# A minibinder against a gene transfer agent family protein

The target was a gene transfer agent family protein from Alphaproteobacteria: MSGMVIHERGDVLLILGERRVHLRPTFAALAAIEQARAPLMTLVHEASEGRPTLSDMALVFHHCWLLDKGDERPAIEAIGEMIVAAGLMAPLHSYRALLAAILGGHDADKG

The starting binder was a helical miniprotein of 68 residues: SIDVELFRKAFELIRASGSPRKLERAEGALGNLESYLREFGHKLTPEERRQLERIAAGRRRLIRELAQ

Predicted starting complex, target first:
């Protein structure tokens, strides 16, 4: 009962080295992911086989990336490099948490 | 298995939330699970399919109770 979705509109924390990034699975983000890759249920199935690819994680993180004011959204390739540099375990945990949040839904974005 | 863990976590997040829309979210999550079983059930091991089907049946019963 971590409460990671309560009061945070489905947000999931991603830690990449010293960076702390909040991921939010908005409708726009999810639509962009599906348009670029595959239906979300396909990504769930591939994750269930223990085989999320670096490219898929980077793509999903890219579209769900919450920006601080003045910041630019990192390119997918830059996020991939950040994942490699930080190591895969924390990104993998955040990816799985994000998929669970998507499957359970969340309150609508109020911003 | 990871897909069983993901769907269990999804329902736990709904249960633990303070959302006034828990019933609506639970119905949606059940729909997601049923669609997943429909599309990918033939690719799952028999044990994974049985576990997901048990989750679906239990949540369907819970949703009926919450709707009363």
């Amino acid at each position: 009962m971590s409460g990671m979705v309560i009061h945070e509109r489905g947000d999931v924390l991603l830690i990449l080295g010293e960076r702390r990034v909040h991921l939010r699975p908005t409708f726009a983000a999810l639509a962009a992911i599906e348009q670029a890759r595959a239906p979300l249920m396909t990504l769930v199935h591939e994750a269930s086989e223990g085989r999320p690819t670096l490219s898929d994680m980077a793509l999903v993180f890219h579209h769900c990336w919450l920006l601080d004011k003045g910041d630019e959204r990192p390119a997918i390739e830059a996020i991939g490099e950040m994942i490699v540099a930080a190591g895969l375990m924390a990104p993998l945990h955040s990816y799985r948490a994000l998929l669970a949040a998507i499957l359970g839904g969340h309150d609508a974005d109020k911003g | 298995s990871i897909d069983v863990e993901l769907f269990r976590k999804a329902f736990e997040l709904i249960r633990a939330s303070g959302s006034p829309r828990k019933l609506e979210r639970a119905e949606g999550a059940l729909g997601n699970l049923e669609s997943y079983l429909r599309e990918f059930g033939h690719k799952l091991t028999p044990e994974e399919r049985r576990q997901l089907e048990r989750i679906a049946a239990g949540r369907r019963r819970l949703i009926r109770e919450l709707a009363q």

Let's begin with the site. The target offered a helical stretch from Met41 to Ser48, and another from Arg96 to Gly104 that ran into a loop at Gly105, His106 and Asp107. The binder laid its first and second helices across these surfaces. Nothing here was measured in an experiment; both the structures and the effects on binding were computational predictions.

Every edit was made in the binder. Each mutant was compared with the best design up to that point, which I'll call the parent sequence, and its edits were dropped unless I say they were kept.

## Ser48 and the surface around Leu103

The first mutant combined Asp3→Ile and Arg25→Ile. Asp3 had rested against the target's Ser48, while Arg25 had lain on the target's His106 and hydrogen-bonded to the backbone of Gly104 and Gly105. This variant was predicted to bind far more avidly than the parent sequence, and both edits were kept. Ile3 still met Ser48, and Ile25 lay along the target's Gly105, His106 and Asp107. Partly burying a charge is costly, so removing the aspartate may have helped, although this pair alone could not assign the credit.

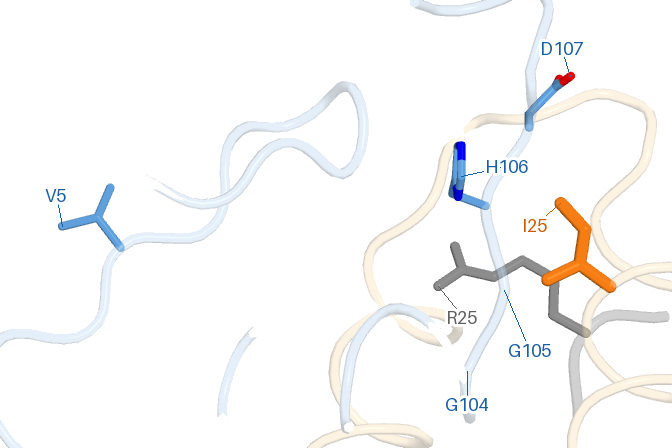
Arg25→Ile, with the old side chain in gray, the new one in orange, and target residues including Gly104, Gly105, His106 and Asp107 in blue. The close-ups each come from a single predicted structure, whose polar contacts are dashed; the text goes by what most predictions agree on, which may be fewer bonds.

Next came Ala10→Leu and Ala29→Leu. Ala10 had sat against the target's Ala100 and Leu103, and Ala29 against its Gly104. Together, the edits were predicted to weaken binding severely. The binder could no longer be placed on the target with confidence. Where a methyl group already reaches the opposite surface, leucine may have nowhere to go, and that could have applied at either position.

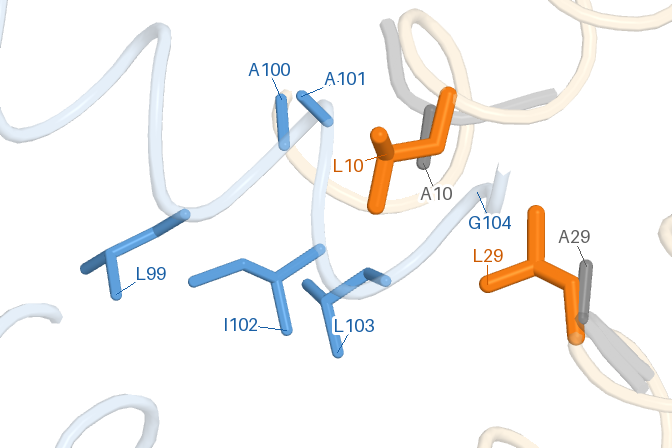
Ala10→Leu and Ala29→Leu, overlaid on the parent's pose beside target residues Leu99 through Gly104.

Another mutant paired Ala10→Gln with Asn32→Ile. Ala10 had faced the target's Ala100 and Leu103, while Asn32 had touched its Met41 and hydrogen-bonded to the Leu103 backbone. In simulations of the complex, this variant was predicted to bind far less favorably than the parent sequence. No dependable arrangement emerged. Glutamine may have crowded a small space, and isoleucine's side chain could not have supplied asparagine's hydrogen bond.

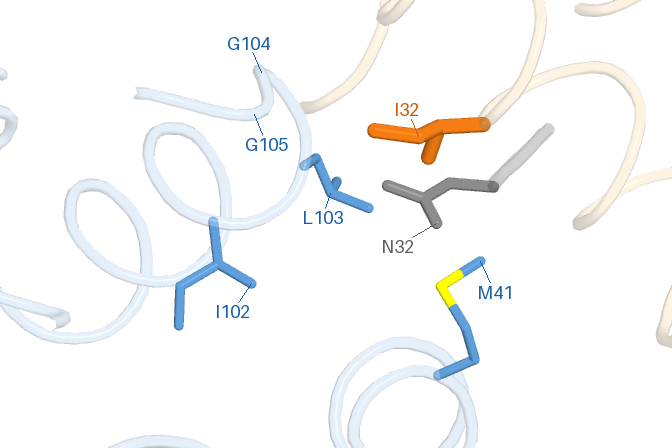
Asn32→Ile beside the target's Met41 and Ile102 through Gly105.

Now consider Phe7→Tyr and Phe40→Trp. Phe7 had leaned on the target's Leu103, and Phe40 had covered its Met41, Thr42 and His45. The modelled complex was much looser than with the parent sequence. Tyr7 still reached Leu103, but Trp40 retained only His45, and the binder's Asn32 lost its bond to the target backbone. Staying aromatic was apparently insufficient; the added hydroxyl, the larger ring or both may have disturbed the fit.

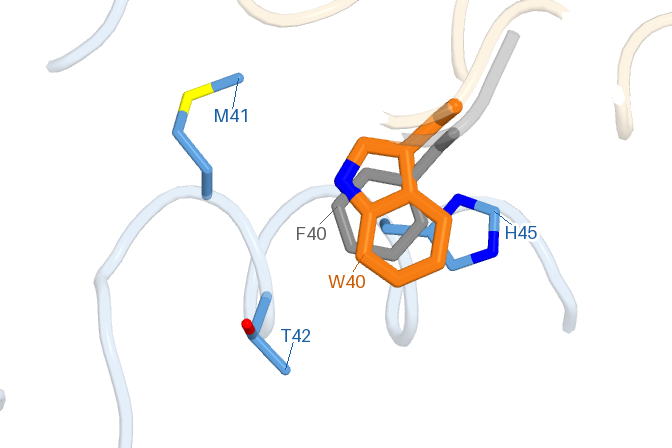
Phe40→Trp with the target's Met41, Thr42 and His45.

Ile3→Ala came with Leu13→Ile. Ile3 had contacted the target's Ser48, and Leu13 the target's Ile6. This variant was expected to bind much less avidly than the parent sequence. Ala3 only grazed Ser48, while Ile13 met the target's Ala101 instead of Ile6. Lost packing at position 3 was one plausible cost, and isoleucine's branching near the backbone, which suits helices less well, was another.

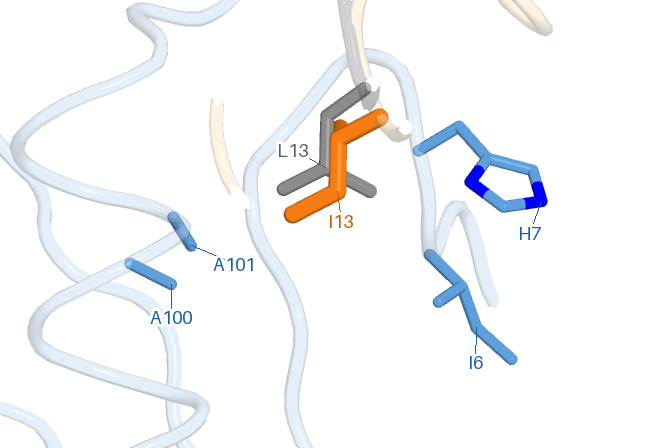
Leu13→Ile among the target's Ile6, His7, Ala100 and Ala101.

Ile3→Ala then appeared with Ile25→Arg. The two isoleucines had lain against the target's Ser48 and its Gly105 to Asp107 loop, respectively. The pair left predicted binding about unchanged. Ala3 again scarcely reached Ser48, while Arg25 bonded to the target's Gly104 and Gly105 backbone, rested on His106 and formed a salt bridge with Asp107. Those gains may have offset a loss at position 3. Notice also that this mutant differed from the starting binder only by alanine in place of Asp3, which suggested that removing the aspartate explained much of the earlier improvement.

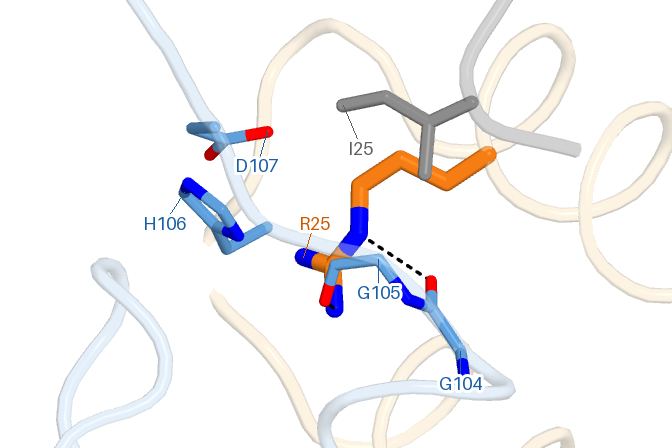
Ile25→Arg alongside target residues Gly104 through Asp107.

## The Met41 helix and the Asp107 edge

The next mutant carried Ile3→Val and Phe40→His. Ile3 had met the target's Ser48, and Phe40 had spanned its Met41, Thr42 and His45. The variant's computed binding was far less favorable than that of the parent sequence. Val3 kept Ser48, but His40 touched only His45, the binder shifted, and its Ser19 lost a hydrogen bond to the target's Asp107. A smaller, more polar ring was probably a poorer cover for Met41, though valine may have contributed too.

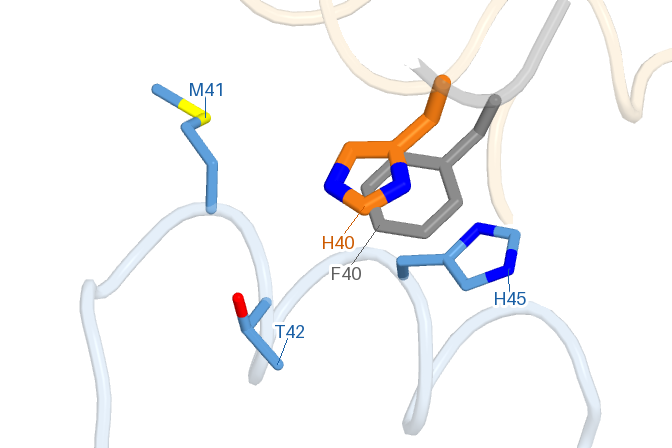
Phe40→His facing the target's Met41, Thr42 and His45.

Then came Ile3→Phe and Glu39→Val. Ile3 had rested on the target's Ser48, whereas Glu39 had merely brushed its Thr42. The complex was predicted to be far looser than with the parent sequence. Its geometry was too uncertain to read contacts from. Phenylalanine might have been too bulky, or valine might have unsettled the binder's second helix.

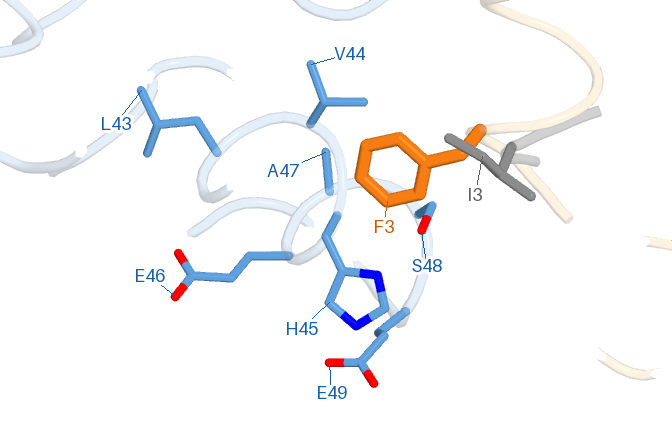
Ile3→Phe, overlaid on the parent's pose beside target residues Leu43 through Glu49.

Arg21→Met was paired with Glu39→Arg. From a binder loop, Arg21 had made a salt bridge to the target's Asp107, while Glu39 had hardly reached its Thr42. These edits left computed binding essentially unchanged. The bridge disappeared, Met21 just skimmed the target's Ala108, and Arg39 made only glancing contact with its Pro39, Met41 and Thr42. The bridge therefore looked dispensable, as exposed ones often are, unless Arg39 compensated for it.

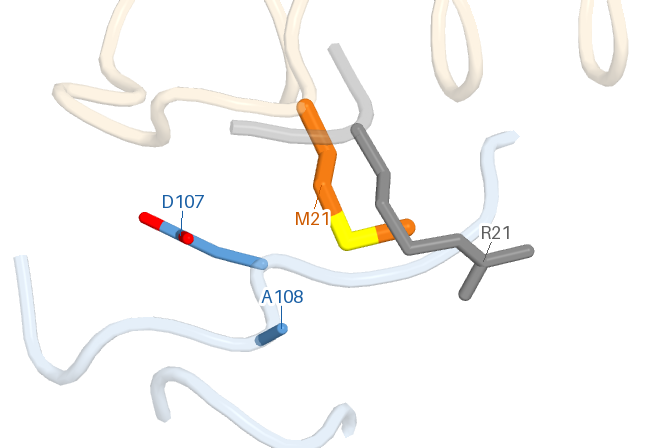
Arg21→Met near the target's Asp107 and Ala108.

Take Asn32→Tyr with Phe40→His. Both original residues had touched the target's Met41, with Asn32 also bonding to its Leu103 backbone and Phe40 reaching its Thr42 and His45. The simulated variant was predicted to bind much less favorably than the parent sequence. It had no reliable placement on the target. Tyrosine was probably too long to reproduce asparagine's bond, and histidine may again have covered Met41 poorly.

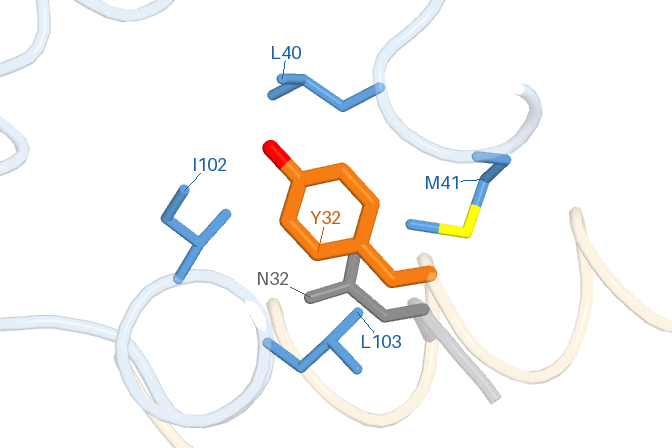
Asn32→Tyr with the target's Leu40, Met41, Ile102 and Leu103.

Another mutant joined Phe7→Ser to Arg21→Leu. Phe7 had pressed against the target's Leu103, and Arg21 had paired with its Asp107. The predicted complex was far looser than with the parent sequence. Where the binder sat was unclear. Since Arg21 had already been replaced without evident cost, the likelier cause was stripping the hydrophobic ring away from Leu103.

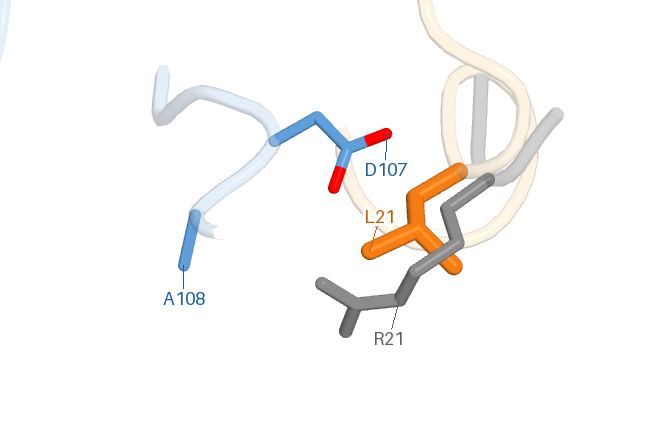
Arg21→Leu, overlaid on the parent's pose near the target's Asp107 and Ala108.

Gly28→Thr and Ser35→Arg both fell in the binder's second helix, where neither original residue had made steady contact with the target. This variant was predicted to bind more avidly than the parent sequence, and both edits were carried forward. Thr28 now reached the target's Gly105 and Arg35 lay against its Met41, although the binder's Ser19 and Ile25 let go of the target's Asp107. The larger side chains plausibly filled unused space, but their contributions could not be separated.

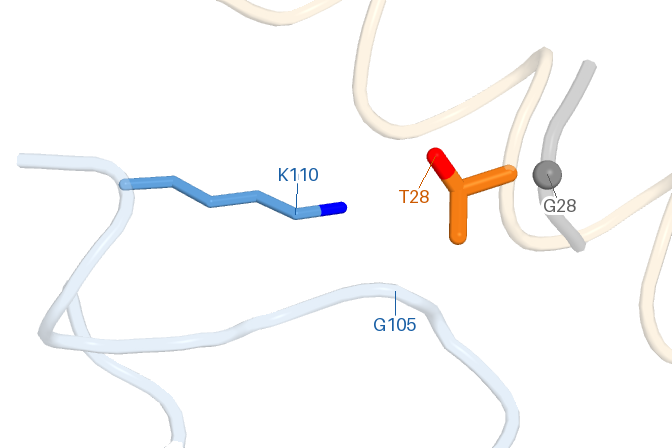
Gly28→Thr with the target's Gly105 and Lys110.

## Gly104 and the adjoining loop

On that parent came Arg21→Glu and Asn32→Trp. Arg21 had by then only brushed the target's Asp107 and Gly111, while Asn32 had nestled against its Met41 and Leu103, keeping the backbone bond. The edits sharply weakened predicted binding. No trustworthy model of the complex resulted. Tryptophan probably overfilled asparagine's space, and glutamate may have been repelled by Asp107.

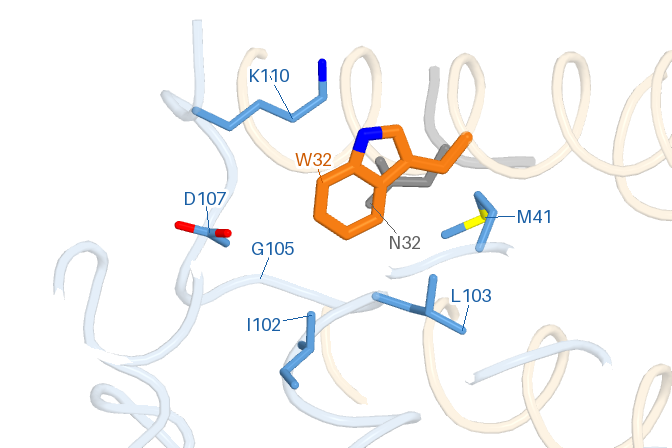
Asn32→Trp amid target residues including Met41, Ile102, Leu103 and Gly105.

Next were Leu13→Ser and Ile25→Arg. Leu13 had lightly touched the target's Ala101 and His106, and Ile25 had rested on its Gly105 and His106. In simulations, this variant was predicted to bind more favorably than the parent sequence, so both edits stayed. Yet Ser13 had no steady partner, and Arg25 only grazed the target's Glu8, Gly104 and Gly105. These contacts did not explain the gain, though polar side chains may have suited this partly exposed edge.

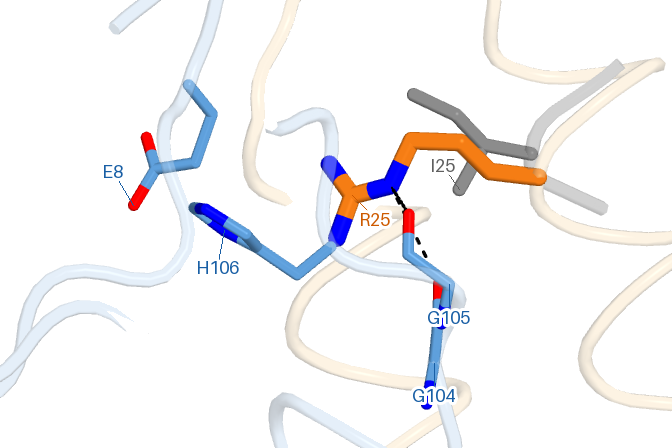
Ile25→Arg near the target's Glu8, Gly104, Gly105 and His106.

Ile3→Ser was then combined with Arg25→Lys. Ile3 had sat on the target's Ser48, while Arg25 had hovered at its Glu8, Gly104 and Gly105. The complex was expected to be much looser than with the parent sequence. Ser3 scarcely met Ser48, and Lys25 made only faint contact with the target's Glu8, Gly104 and His106. As with alanine, a short residue at position 3 may have sacrificed useful packing, and lysine may have been an imperfect substitute for arginine.

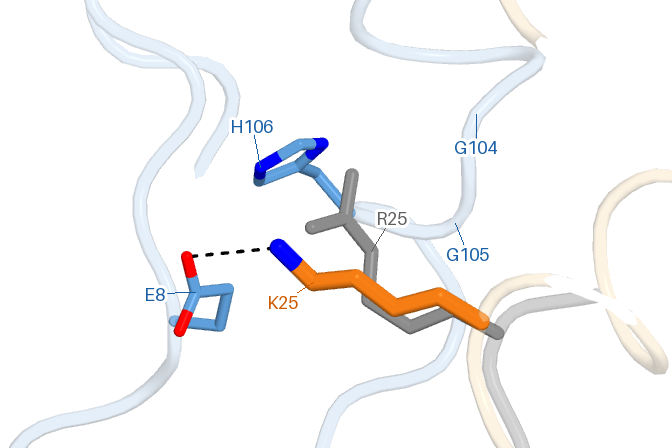
Arg25→Lys near the target's Glu8, Gly104 and His106.

## The binder's periphery and the Met41–Leu103 patch

Now consider Arg15→Glu in the binder's first helix and Arg59→Leu in its third. Neither arginine had touched the target consistently. The pair strengthened predicted binding and became part of the parent sequence. Neither new residue made steady contact either, although the binder's Asn32 regained packing against the target's Leu103, lost when Ser13 and Arg25 came in. An indirect effect on the binder's fold or charge was possible, but the contacts left the cause open.

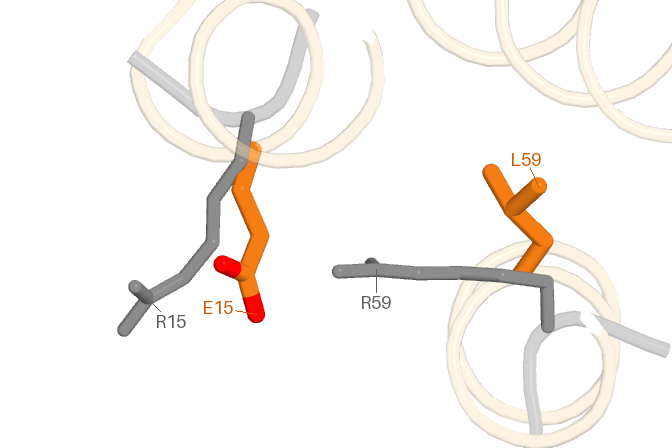
Arg15→Glu and Arg59→Leu, with no target residue close enough to be drawn.

Lys9→Leu came with Asn32→Ser. Lys9 had lain against the target's Ile6 and Ala100, while Asn32 had contacted its Met41 and Leu103 and bonded to the latter's backbone. This variant was predicted to bind far less avidly than the parent sequence. Leu9 kept the same partners, and Ser32 even kept the hydrogen bond, but it no longer reached Met41, and the binder's Ala10 came away from Leu103. The bond alone may thus have been insufficient at position 32, though losing lysine's charge could also have mattered.

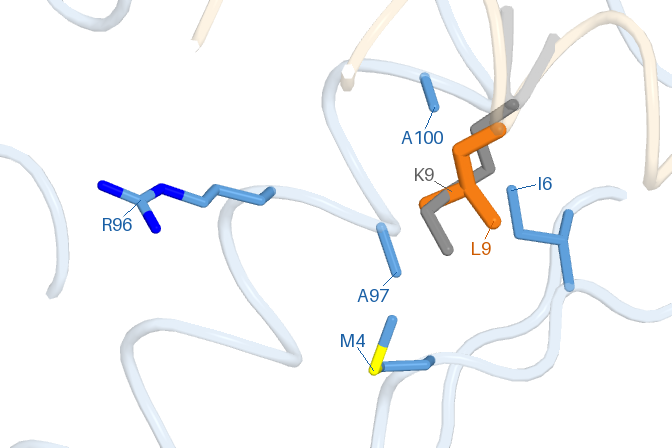
Lys9→Leu among the target's Met4, Ile6, Arg96, Ala97 and Ala100.

Another mutant carried Asn32→Val and Phe40→Met. Asn32 had bridged the target's Met41 and Leu103, and Phe40 had lain across its Met41, Thr42 and His45. Together, the edits greatly weakened modelled binding. The binder's position could not be settled. Valine's side chain offered no hydrogen bond and methionine no flat ring, so hydrophobicity alone probably could not serve this patch.

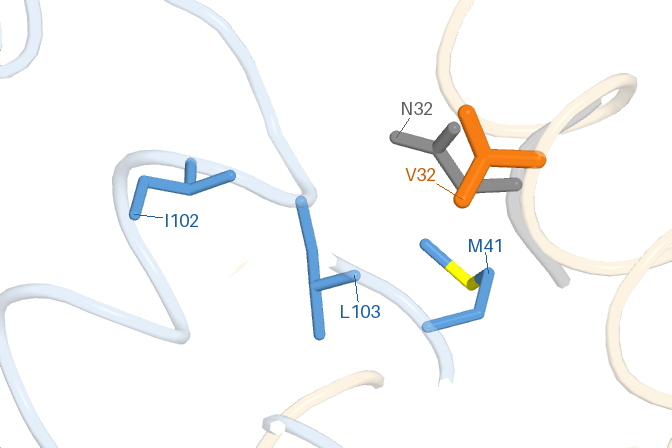
Asn32→Val beside the target's Met41, Ile102 and Leu103.

Arg21→Asp was paired with Phe40→His. Arg21 had just skimmed the target's Gly105 and Asp107, while Phe40 had covered its Met41, Thr42 and His45. In simulations, the variant was predicted to bind less favorably than the parent sequence. Asp21 had no steady partner and His40 again retained only His45, although the binder's Glu24 gained a salt bridge to the target's Lys110. That bridge may have softened the cost of lost packing at position 40.

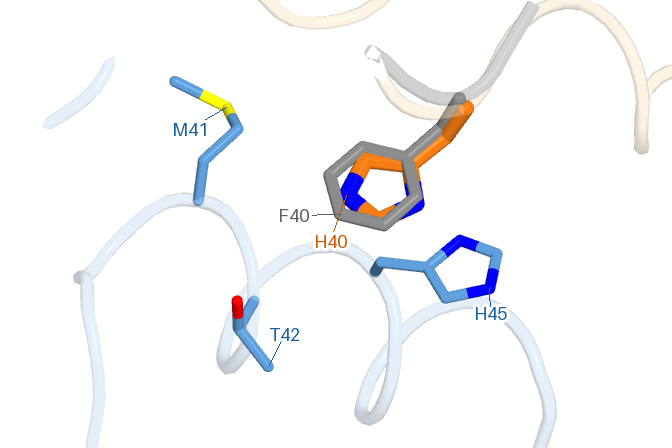
Phe40→His beside the target's Met41, Thr42 and His45.

## The interface as a whole

The best design overall had this sequence: SIIVELFRKAFESIEASGSPRKLERAETALGNLERYLREFGHKLTPEERRQLERIAAGLRRLIRELAQ

It carried Asp3→Ile, Leu13→Ser, Arg15→Glu, Gly28→Thr, Ser35→Arg and Arg59→Leu, with position 25 back at arginine. It was predicted to bind far better than the starting binder, and its interface was modelled with confidence. In this model, the binder's Ser13 and Arg25 hydrogen-bonded to the target's His106, and Arg25 also to its Gly104 backbone. I would treat those bonds cautiously, since they were not steady when the two edits came in.

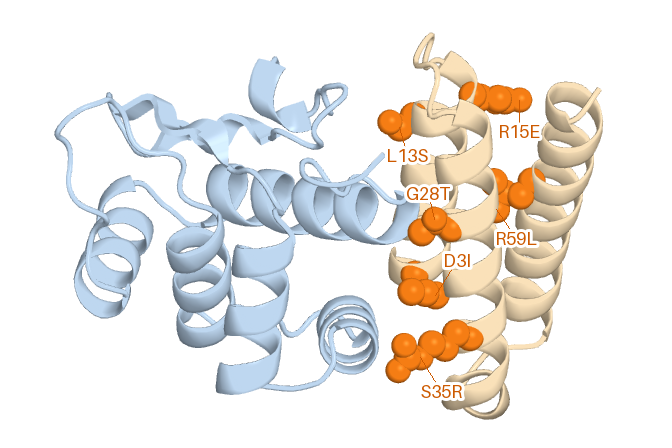
The whole final complex, with the target in pale blue, the binder in pale orange, and side chains that differ from the start as orange spheres.

So what did this target want from a binder? Because the edits came in pairs, the lessons for single positions were inferences. The predictions favored phenylalanine at binder position 7 against the target's Leu103, a small alanine at 10 beside it, and another alanine at 29. They favored asparagine at 32, which could both bond to the target's Leu103 backbone and reach its Met41, and phenylalanine at 40 across its Met41, Thr42 and His45. The binder's Tyr36 shared that patch and hydrogen-bonded to His45, though it was never varied.

Around this core, the predictions favored an uncharged, medium-sized side chain such as isoleucine at binder position 3, threonine at 28 together with arginine at 35, and serine at 13 together with arginine at 25 near the target's loop. Glutamate at 15 with leucine at 59 appeared to help from outside the interface. The predictions argued against aspartate at 3, added bulk at 10 and 29, and every replacement tried for the binder's Phe7, Asn32 and Phe40.